Q: How does an antibody grip a run of strands where acidic and basic side chains crowd together, with only a few greasy residues among them? The target is a DUF1659 domain-containing protein from Tepidibacillus.

Target sequence: MAVNSLADLSKMVITSQVGLDANNEPVLKAKTYNGVKPTALDQDVFDVAQAIASLQANPVYRVERIDREELTQA

Starting Fv: VH: EVQLVESGGGLVQPGRSLTLSCGASGFTFSKYAMHWVRQAPGKGLEWVSGISGDSGKKGYADSVKGRFIISRDNAKNSLYLHMRSLTAEDTALYYCAKSAWTGLVGSAELDYWGQGTLVTVSS VL: QSVLTQPPSVSAAPGQKVAISCSGSTSNDDYDSFSWYQQFPGTAPKLLLYDDNYRPSGIPDRFSGSKSGTSATLGITGLQTGDEAVYFCSTGDNSIDTVLFGGGTKLTVL

The predicted pose of the binder on its target:
Amino acid sequence: MAVNSLADLSKMVITSQVGLDANNEPVLKAKTYNGVKPTALDQDVFDVAQAIASLQANPVYRVERIDREELTQA
Amino acid sequence: EVQLVESGGGLVQPGRSLTLSCGASGFTFSKYAMHWVRQAPGKGLEWVSGISGDSGKKGYADSVKGRFIISRDNAKNSLYLHMRSLTAEDTALYYCAKSAWTGLVGSAELDYWGQGTLVTVSS
Amino acid sequence: QSVLTQPPSVSAAPGQKVAISCSGSTSNDDYDSFSWYQQFPGTAPKLLLYDDNYRPSGIPDRFSGSKSGTSATLGITGLQTGDEAVYFCSTGDNSIDTVLFGGGTKLTVL
């Protein structure tokens, strides 16, 4: 059974550390940005995330690029 | 065709443990986030847990956090839910669902679902 | 804390139209996009709409969606008896990775 995939706009997720919990583990806050072009370079996504973070109080913990594909039957 | 087949449900006593499995076929399993969603008899849908394609990120509903562990074995195209300290409130049909996304996002977009495996927690 | 509220039921005659509402908590202003699922009795849910108003391949254009603030609406026109099902809205919080479902709306086509 053949299945095709179709690329679509991606998401960028910036996770920041906003503190520590009682066990001295990071307390994290994530913000999702929609509409990332599928052809965007990973380095450009990372650079944009760092620029956004430089305007905010909390340090970046993680930057993610998350892709979406619709599966269709051939 | 995309297929998701759940197994491992059954009747268990409160306080016991149970492991559910979901076998996947018809797509590149390791690429997509996977989720467990449950539905108590005659009730609506409740998200239980999700896991990213590479297992690098896991999420849990507050009602199960600390008791349930989601995992996957990408070599076996299998998704698991390890359930501990079960209570009557965990009685439900448990669905395995595929996300269209490669990672965990709140808008999960569950494009393919299995038929579910029933877990009944009763004395 | 975050709850998606749907009416428990709606009904209309064949050929008519309905709107099914989905209201999020006003204490959460950062919902992601909404999805809608259709569930017939004894079957698994099926993805009906995603990204608020986009249809997967195979879903007819008489199904449509919209989002306003923390609320979403599913519109169905040209109702058919085969549309009788339970409809669930779903979304998540852009600030945390939690998936939410509404309580479901049973559509009856009389």

A: All structures and outcomes here are computed, not measured, with each change judged by how a prediction scores the interface. Numbering is sequential along each chain; binder residues carry VH or VL, and unmarked residues are the target's. Initially, the third VH loop pairs its backbone with D67 and E69, while the first VL loop offers acids to K11 and K31.

Q: Round one changes VH F to G at position 27, VL N to Q at 94 and VL S to M at 95. What happens?

A: VH F27 rests on L71, VL N94 pairs backbones with T32, and VL S95 grazes K29 and A30. The variant is inferior by the score and has no reliable pose. Losing the ring against L71 may contribute.

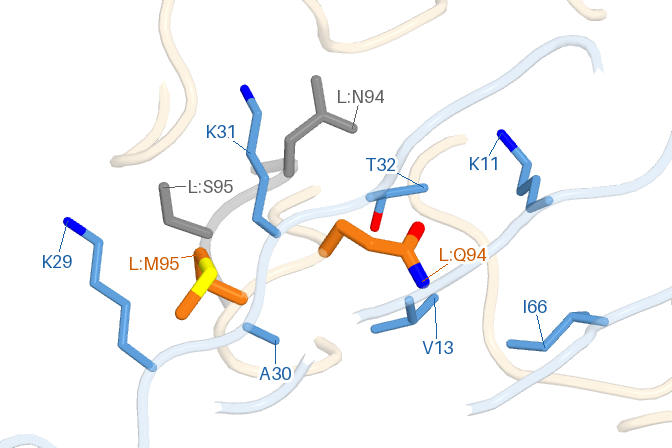
VL N94 to Q and S95 to M, overlaid on the earlier pose near A30 and T32, with old side chains gray, new ones orange and target residues blue. Each close-up shows one of several predicted models, with close polar atoms joined by dashes; the description keeps to bonds found in a majority of the models.

Q: What about VH F to W at position 27, K to H at 31 and T to R at 102?

A: The originals respectively touch L71, form a salt bridge with E69 and hydrogen-bond to D67's backbone. This is inferior by the score. Its placement is uncertain, so added bulk and a lost charge pair are only suspects.

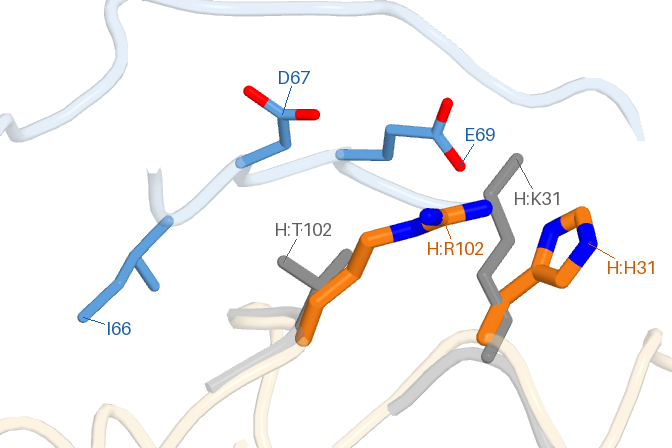
VH T102 to R and K31 to H, near D67 and E69.

Q: And VH G to T at position 103, VH E to G at 109 and VL Y to L at 50?

A: VH G103 brushes I66, while VH E109 and VL Y50 lie against R68, the glutamate forming a salt bridge. By the score, the result is inferior. No dependable pose emerges; stripping R68 of two partners could explain it.

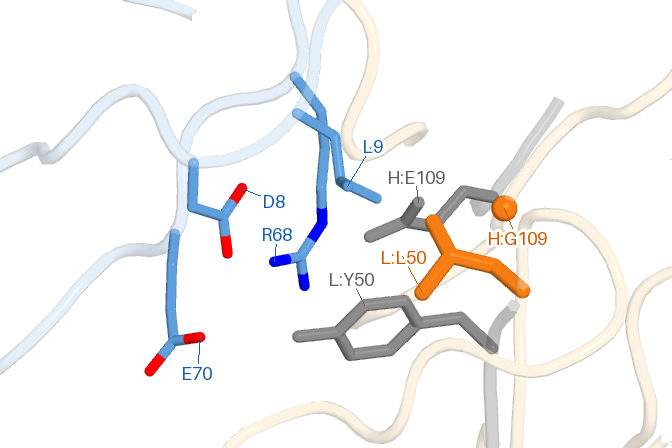
VL Y50 to L and VH E109 to G, around R68.

Q: Round four has VH K to S at position 98, VH G to S at 103 and VL S to G at 57.

A: VH K98 leans on L71, VH G103 skims I66, and VL S57 hydrogen-bonds to E70. The set is inferior by the score, so the start remains the running best. There is no trustworthy pose to show why.

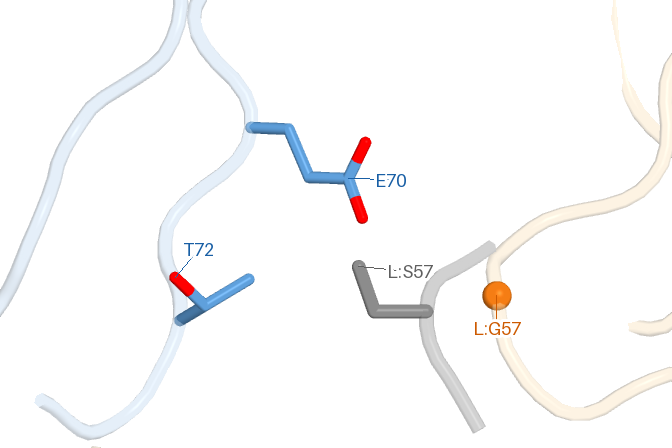
VL S57 to G, near E70 and T72.

Q: How do VH D to R at position 111, VH Y to V at 112 and VL S to T at 95 fare?

A: VH Y112 packs against L71 and bonds to its backbone. VH D111 only grazes E69, as VL S95 does K29 and A30. The combination is superior by the score and becomes the running best. The pose shifts, and VH K98 gains a salt bridge to E69. Yet VH R111 sits near the like-charged R68, VL T95 makes little contact, VH V112 and F27 lose L71, and VH K31 and Y32 lose bonds to E69. These contacts do not readily explain the gain.

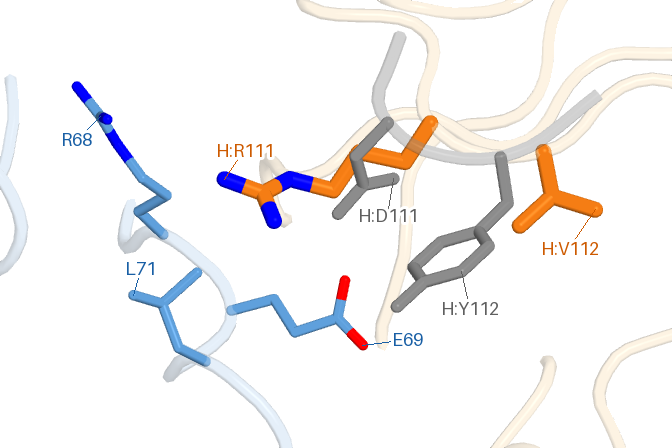
VH D111 to R and Y112 to V, near R68, E69 and L71.

Q: Round six brings VH A to G at position 100, VH T to K at 102 and VL Y to R at 54.

A: The two VH residues pair backbones with E69 and D67 respectively; VL Y54 brushes N4 and L6. Superior by the score, this set is carried forward. Both backbone pairings survive a shift in pose, and new salt bridges join VH K102 to E69 and VL R54 to D8, although that arginine is also near R68. VH F27, K31 and Y32 recover their contacts, while VH K98 loses its bridge and VL N94 its backbone pairing. Better charge matching plausibly helps, though no replacement is isolated.

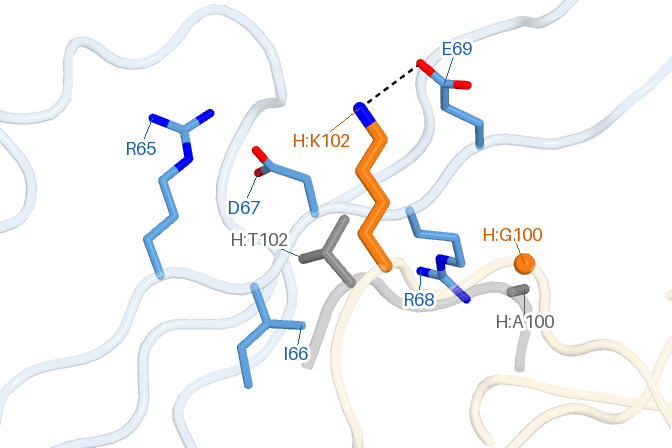
VH T102 to K and A100 to G, along D67, R68 and E69.

Q: What follows from VH V to Y at position 112 with VL Y to D at 31?

A: Neither old residue has a steady contact. The pair is superior by the score and is kept. The restored tyrosine just reaches L71, and VL D31 bonds through its backbone to N34. VL D30 and D32 gain contacts with T32, and VL S33 switches its hydrogen bond from N34 to K11. A better-seated VL loop may be responsible.

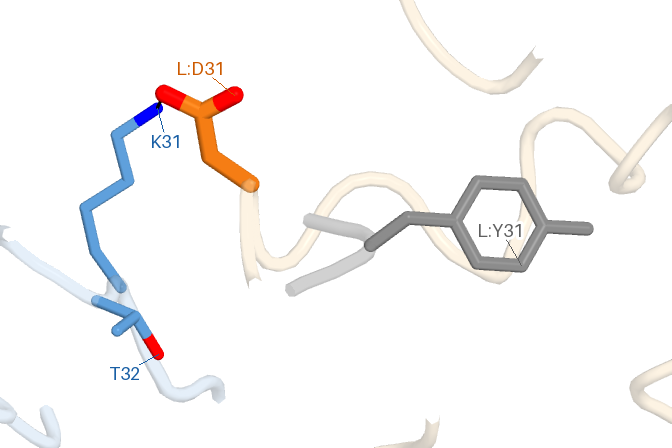
VL Y31 to D, near target K31 and T32.

Q: And VL D to L at position 30, alone?

A: That aspartate hydrogen-bonds to T32 at both backbone and side chain. The replacement is superior by the score and joins the running best. Leucine finds no steady partner, but VL D31 leaves N34 to bond with T32. VH Y112 settles onto L71, and VL S33 loses K11. The benefit seems indirect: one fewer acid in a crowded loop may let its neighbor sit better.

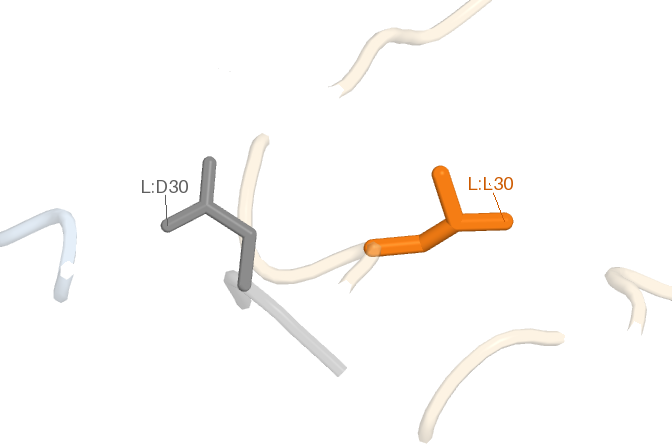
VL D30 to L, with the old binder overlaid on the new pose and no target residue near enough to draw.

Q: Round nine tries VH K to W at position 57, VL D to Y at 32 and VL T to Y at 95.

A: VH K57 pairs with E64 close to R62, VL D32 pairs with K11, and VL T95 bonds to A30's backbone. The outcome is far inferior by the score, with no reliable placement. Trading two salt bridges for bulky neutral rings is a likely cost.

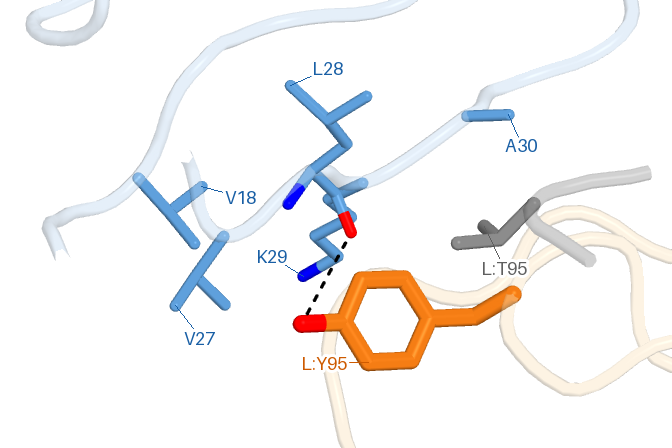
VL T95 to Y, near L28, K29 and A30.

Q: What of VH S to W at position 107, VH Y to V at 112 and VL N to W at 94?

A: VH S107 hydrogen-bonds to K11, VH Y112 covers L71, and VL N94 hydrogen-bonds to T32. By the score this is far inferior, and the pose is unresolved. Tryptophans may not fit where small polar groups served.

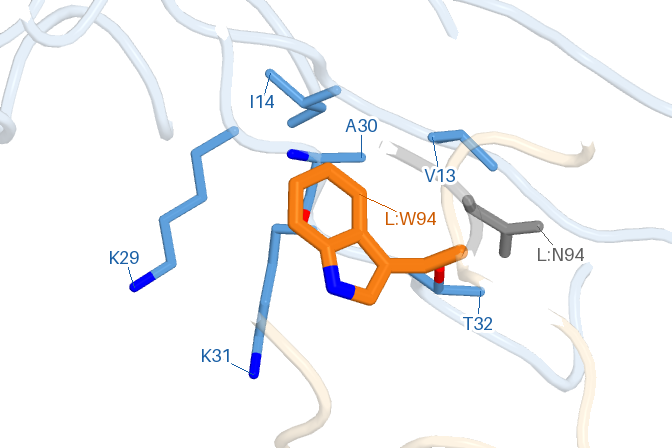
VL N94 to W, overlaid on the earlier pose near V13, K31 and T32.

Q: Next is VH K to N at position 57.

A: The lysine bridges to E64 despite the nearby positive R62. This single replacement is far inferior by the score and leaves no convincing pose. Asparagine is shorter and neutral, which suggests that reaching E64 with a charge outweighs any repulsion from R62.

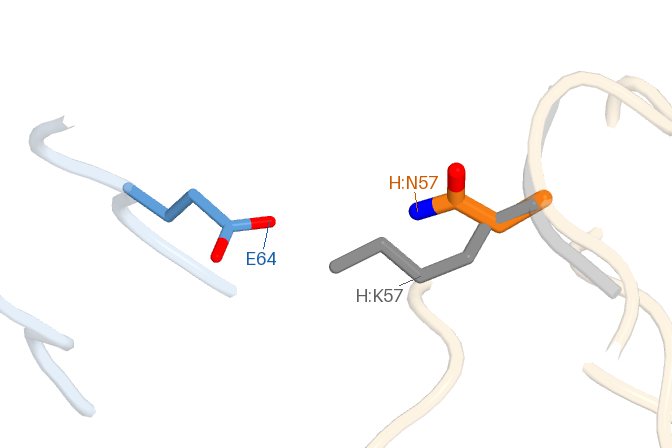
VH K57 to N, overlaid on the earlier pose beside E64.

Q: How about VH S to N at position 99, VL D to Y at 31 and VL T to S at 95?

A: VH S99 has no steady partner, VL D31 lies against K31 and bonds to T32, and VL T95 bonds to A30's backbone. The variant is far inferior by the score and cannot be placed confidently. Losing the aspartate's bonds is one possible cause.

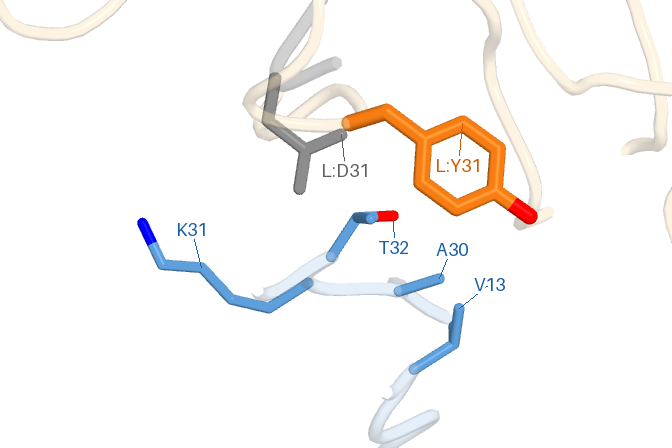
VL D31 to Y, near target V13, K31 and T32.

Q: Round thirteen combines VH W to Y at position 101, VL R to Y at 54 and VL N to D at 94.

A: VH W101 nestles among S10, K11, I66, D67 and R68; VL R54 pairs with D8, and VL N94 bonds to T32. Far inferior by the score, this design lacks a dependable pose. A smaller ring may underfill the site, and tyrosine cannot replace the bridge to D8.

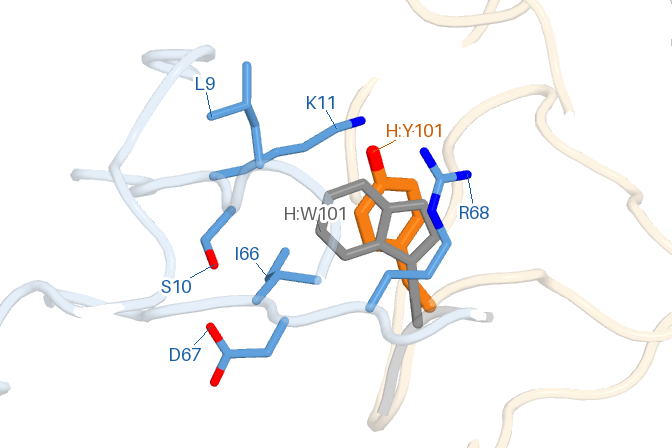
VH W101 to Y, among S10, K11, I66 and R68.

Q: And VH W to R at position 101, VL D to H at 32 and VL Y to R at 50?

A: The tryptophan fills that same site, VL D32 pairs with K11, and VL Y50 now grazes D8 and R68. The set is far inferior by the score. Its pose is uncertain, but added positive charge near K11 and R68 would be expected to repel.

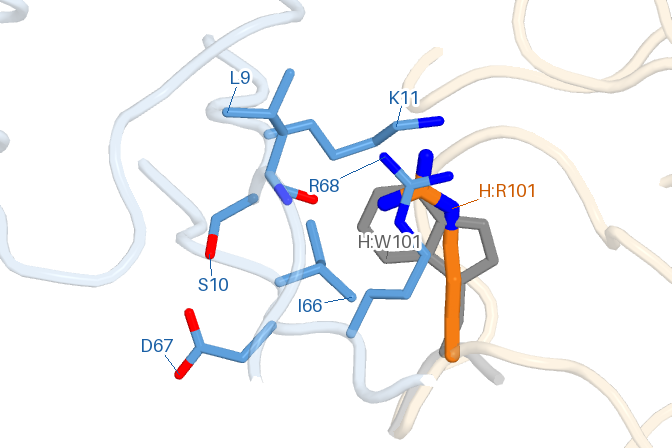
VH W101 to R, overlaid on the earlier pose near K11, I66 and R68.

Q: What happens with VH R to K at position 111, VL D to G at 29 and VL N to R at 94?

A: VH R111 skims E70, VL D29 rests against target K29, and VL N94 bonds to T32. By the score, the result is far inferior. The new residues make glancing contacts at most, VH Y112 loses its packing on L71, and VL D31 loses K31 and the T32 backbone. A more positive VL surface probably suits these lysines poorly.

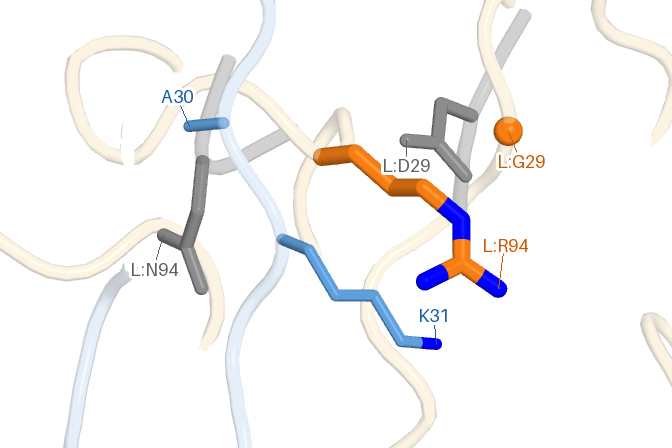
VL N94 to R and D29 to G near A30 and K31, with the old binder overlaid on the new pose.

Q: Round sixteen is VL D to Y at position 31 by itself.

A: The aspartate contacts K31 and hydrogen-bonds to T32. Its replacement is far inferior by the score. Tyrosine makes no steady contact, just as before round seven, so a small hydrogen-bond acceptor appears to matter here. This alone could account for round twelve.

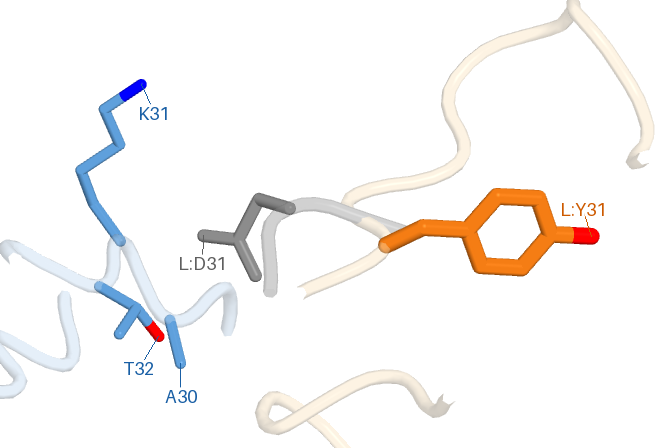
VL D31 to Y, beside target A30, K31 and T32.

Q: What about VH K to L at position 102, E to L at 109 and R to L at 111?

A: VH K102 holds D67 and E69, VH E109 bridges to R68, and VH R111 brushes E70. This is far inferior by the score. The antibody adopts a different pose, with VH L102 against P26, L28 and Y61 and the other leucines near L20. The greasier loop presumably no longer matches the charged strand.

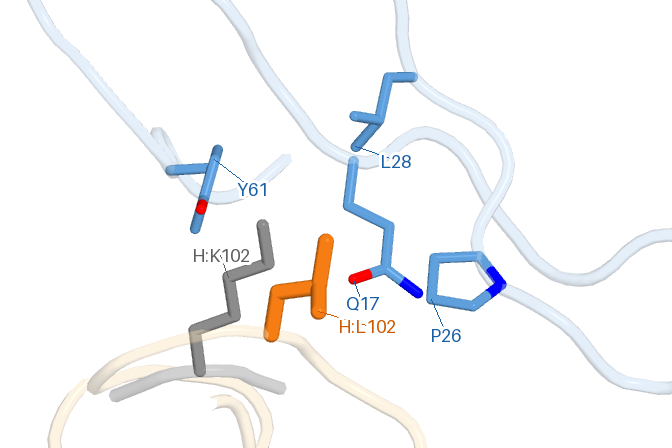
VH K102 to L near Q17, P26, L28 and Y61, with the old binder overlaid on the new pose.

Q: And VH Y to W at position 32?

A: The tyrosine hydrogen-bonds to E69 and lies against both E69 and L71. Tryptophan is inferior by the score. It keeps only the packing on E69, and VH F27 also loses L71. The hydroxyl and slimmer ring seem to fit this corner better.

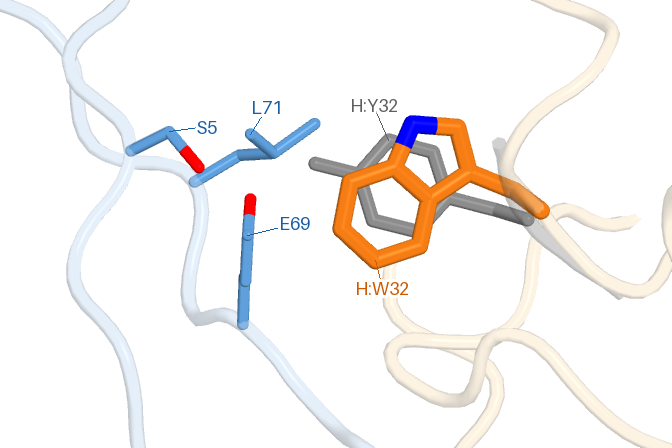
VH Y32 to W, near S5, E69 and L71.

Q: Which design comes out best overall?

A: The one from round eight, which is far superior to the start by the score and has a confidently predicted interface. It carries VH G100, K102 and R111 with VL L30, D31, R54 and T95.

Final sequence: VH: EVQLVESGGGLVQPGRSLTLSCGASGFTFSKYAMHWVRQAPGKGLEWVSGISGDSGKKGYADSVKGRFIISRDNAKNSLYLHMRSLTAEDTALYYCAKSGWKGLVGSAELRYWGQGTLVTVSS VL: QSVLTQPPSVSAAPGQKVAISCSGSTSNDLDDSFSWYQQFPGTAPKLLLYDDNRRPSGIPDRFSGSKSGTSATLGITGLQTGDEAVYFCSTGDNTIDTVLFGGGTKLTVL

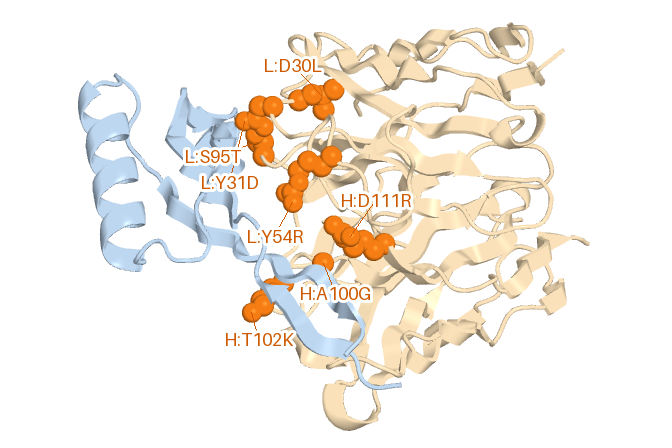
The whole final complex, with the target pale blue, the binder pale orange and side chains that differ from the start as orange spheres.

Q: So what does this target want from a binder?

A: The predictions favor backbone pairing from VH G100 and K102 to E69 and D67, with a large aromatic at VH 101 between K11 and I66. Around that core they favor matched charges: lysines at VH 31 and 102 for E69, arginine at VL 54 for D8, and acids at VH 109 and VL 51 for R68 and at VL 32 for K11. Rings at VH 27 and 112 cover L71. Those preferences rest on modelled contacts and grouped replacements.

Single replacements give firmer support to lysine at VH 57 for E64, aspartate at VL 31 for T32, tyrosine at VH 32 for E69 and L71, and leucine over aspartate at VL 30. The predictions generally disfavor swapping salt bridges for greasy groups, adding positive charge beside the target's lysines, and putting bulky rings where small polar side chains make hydrogen bonds.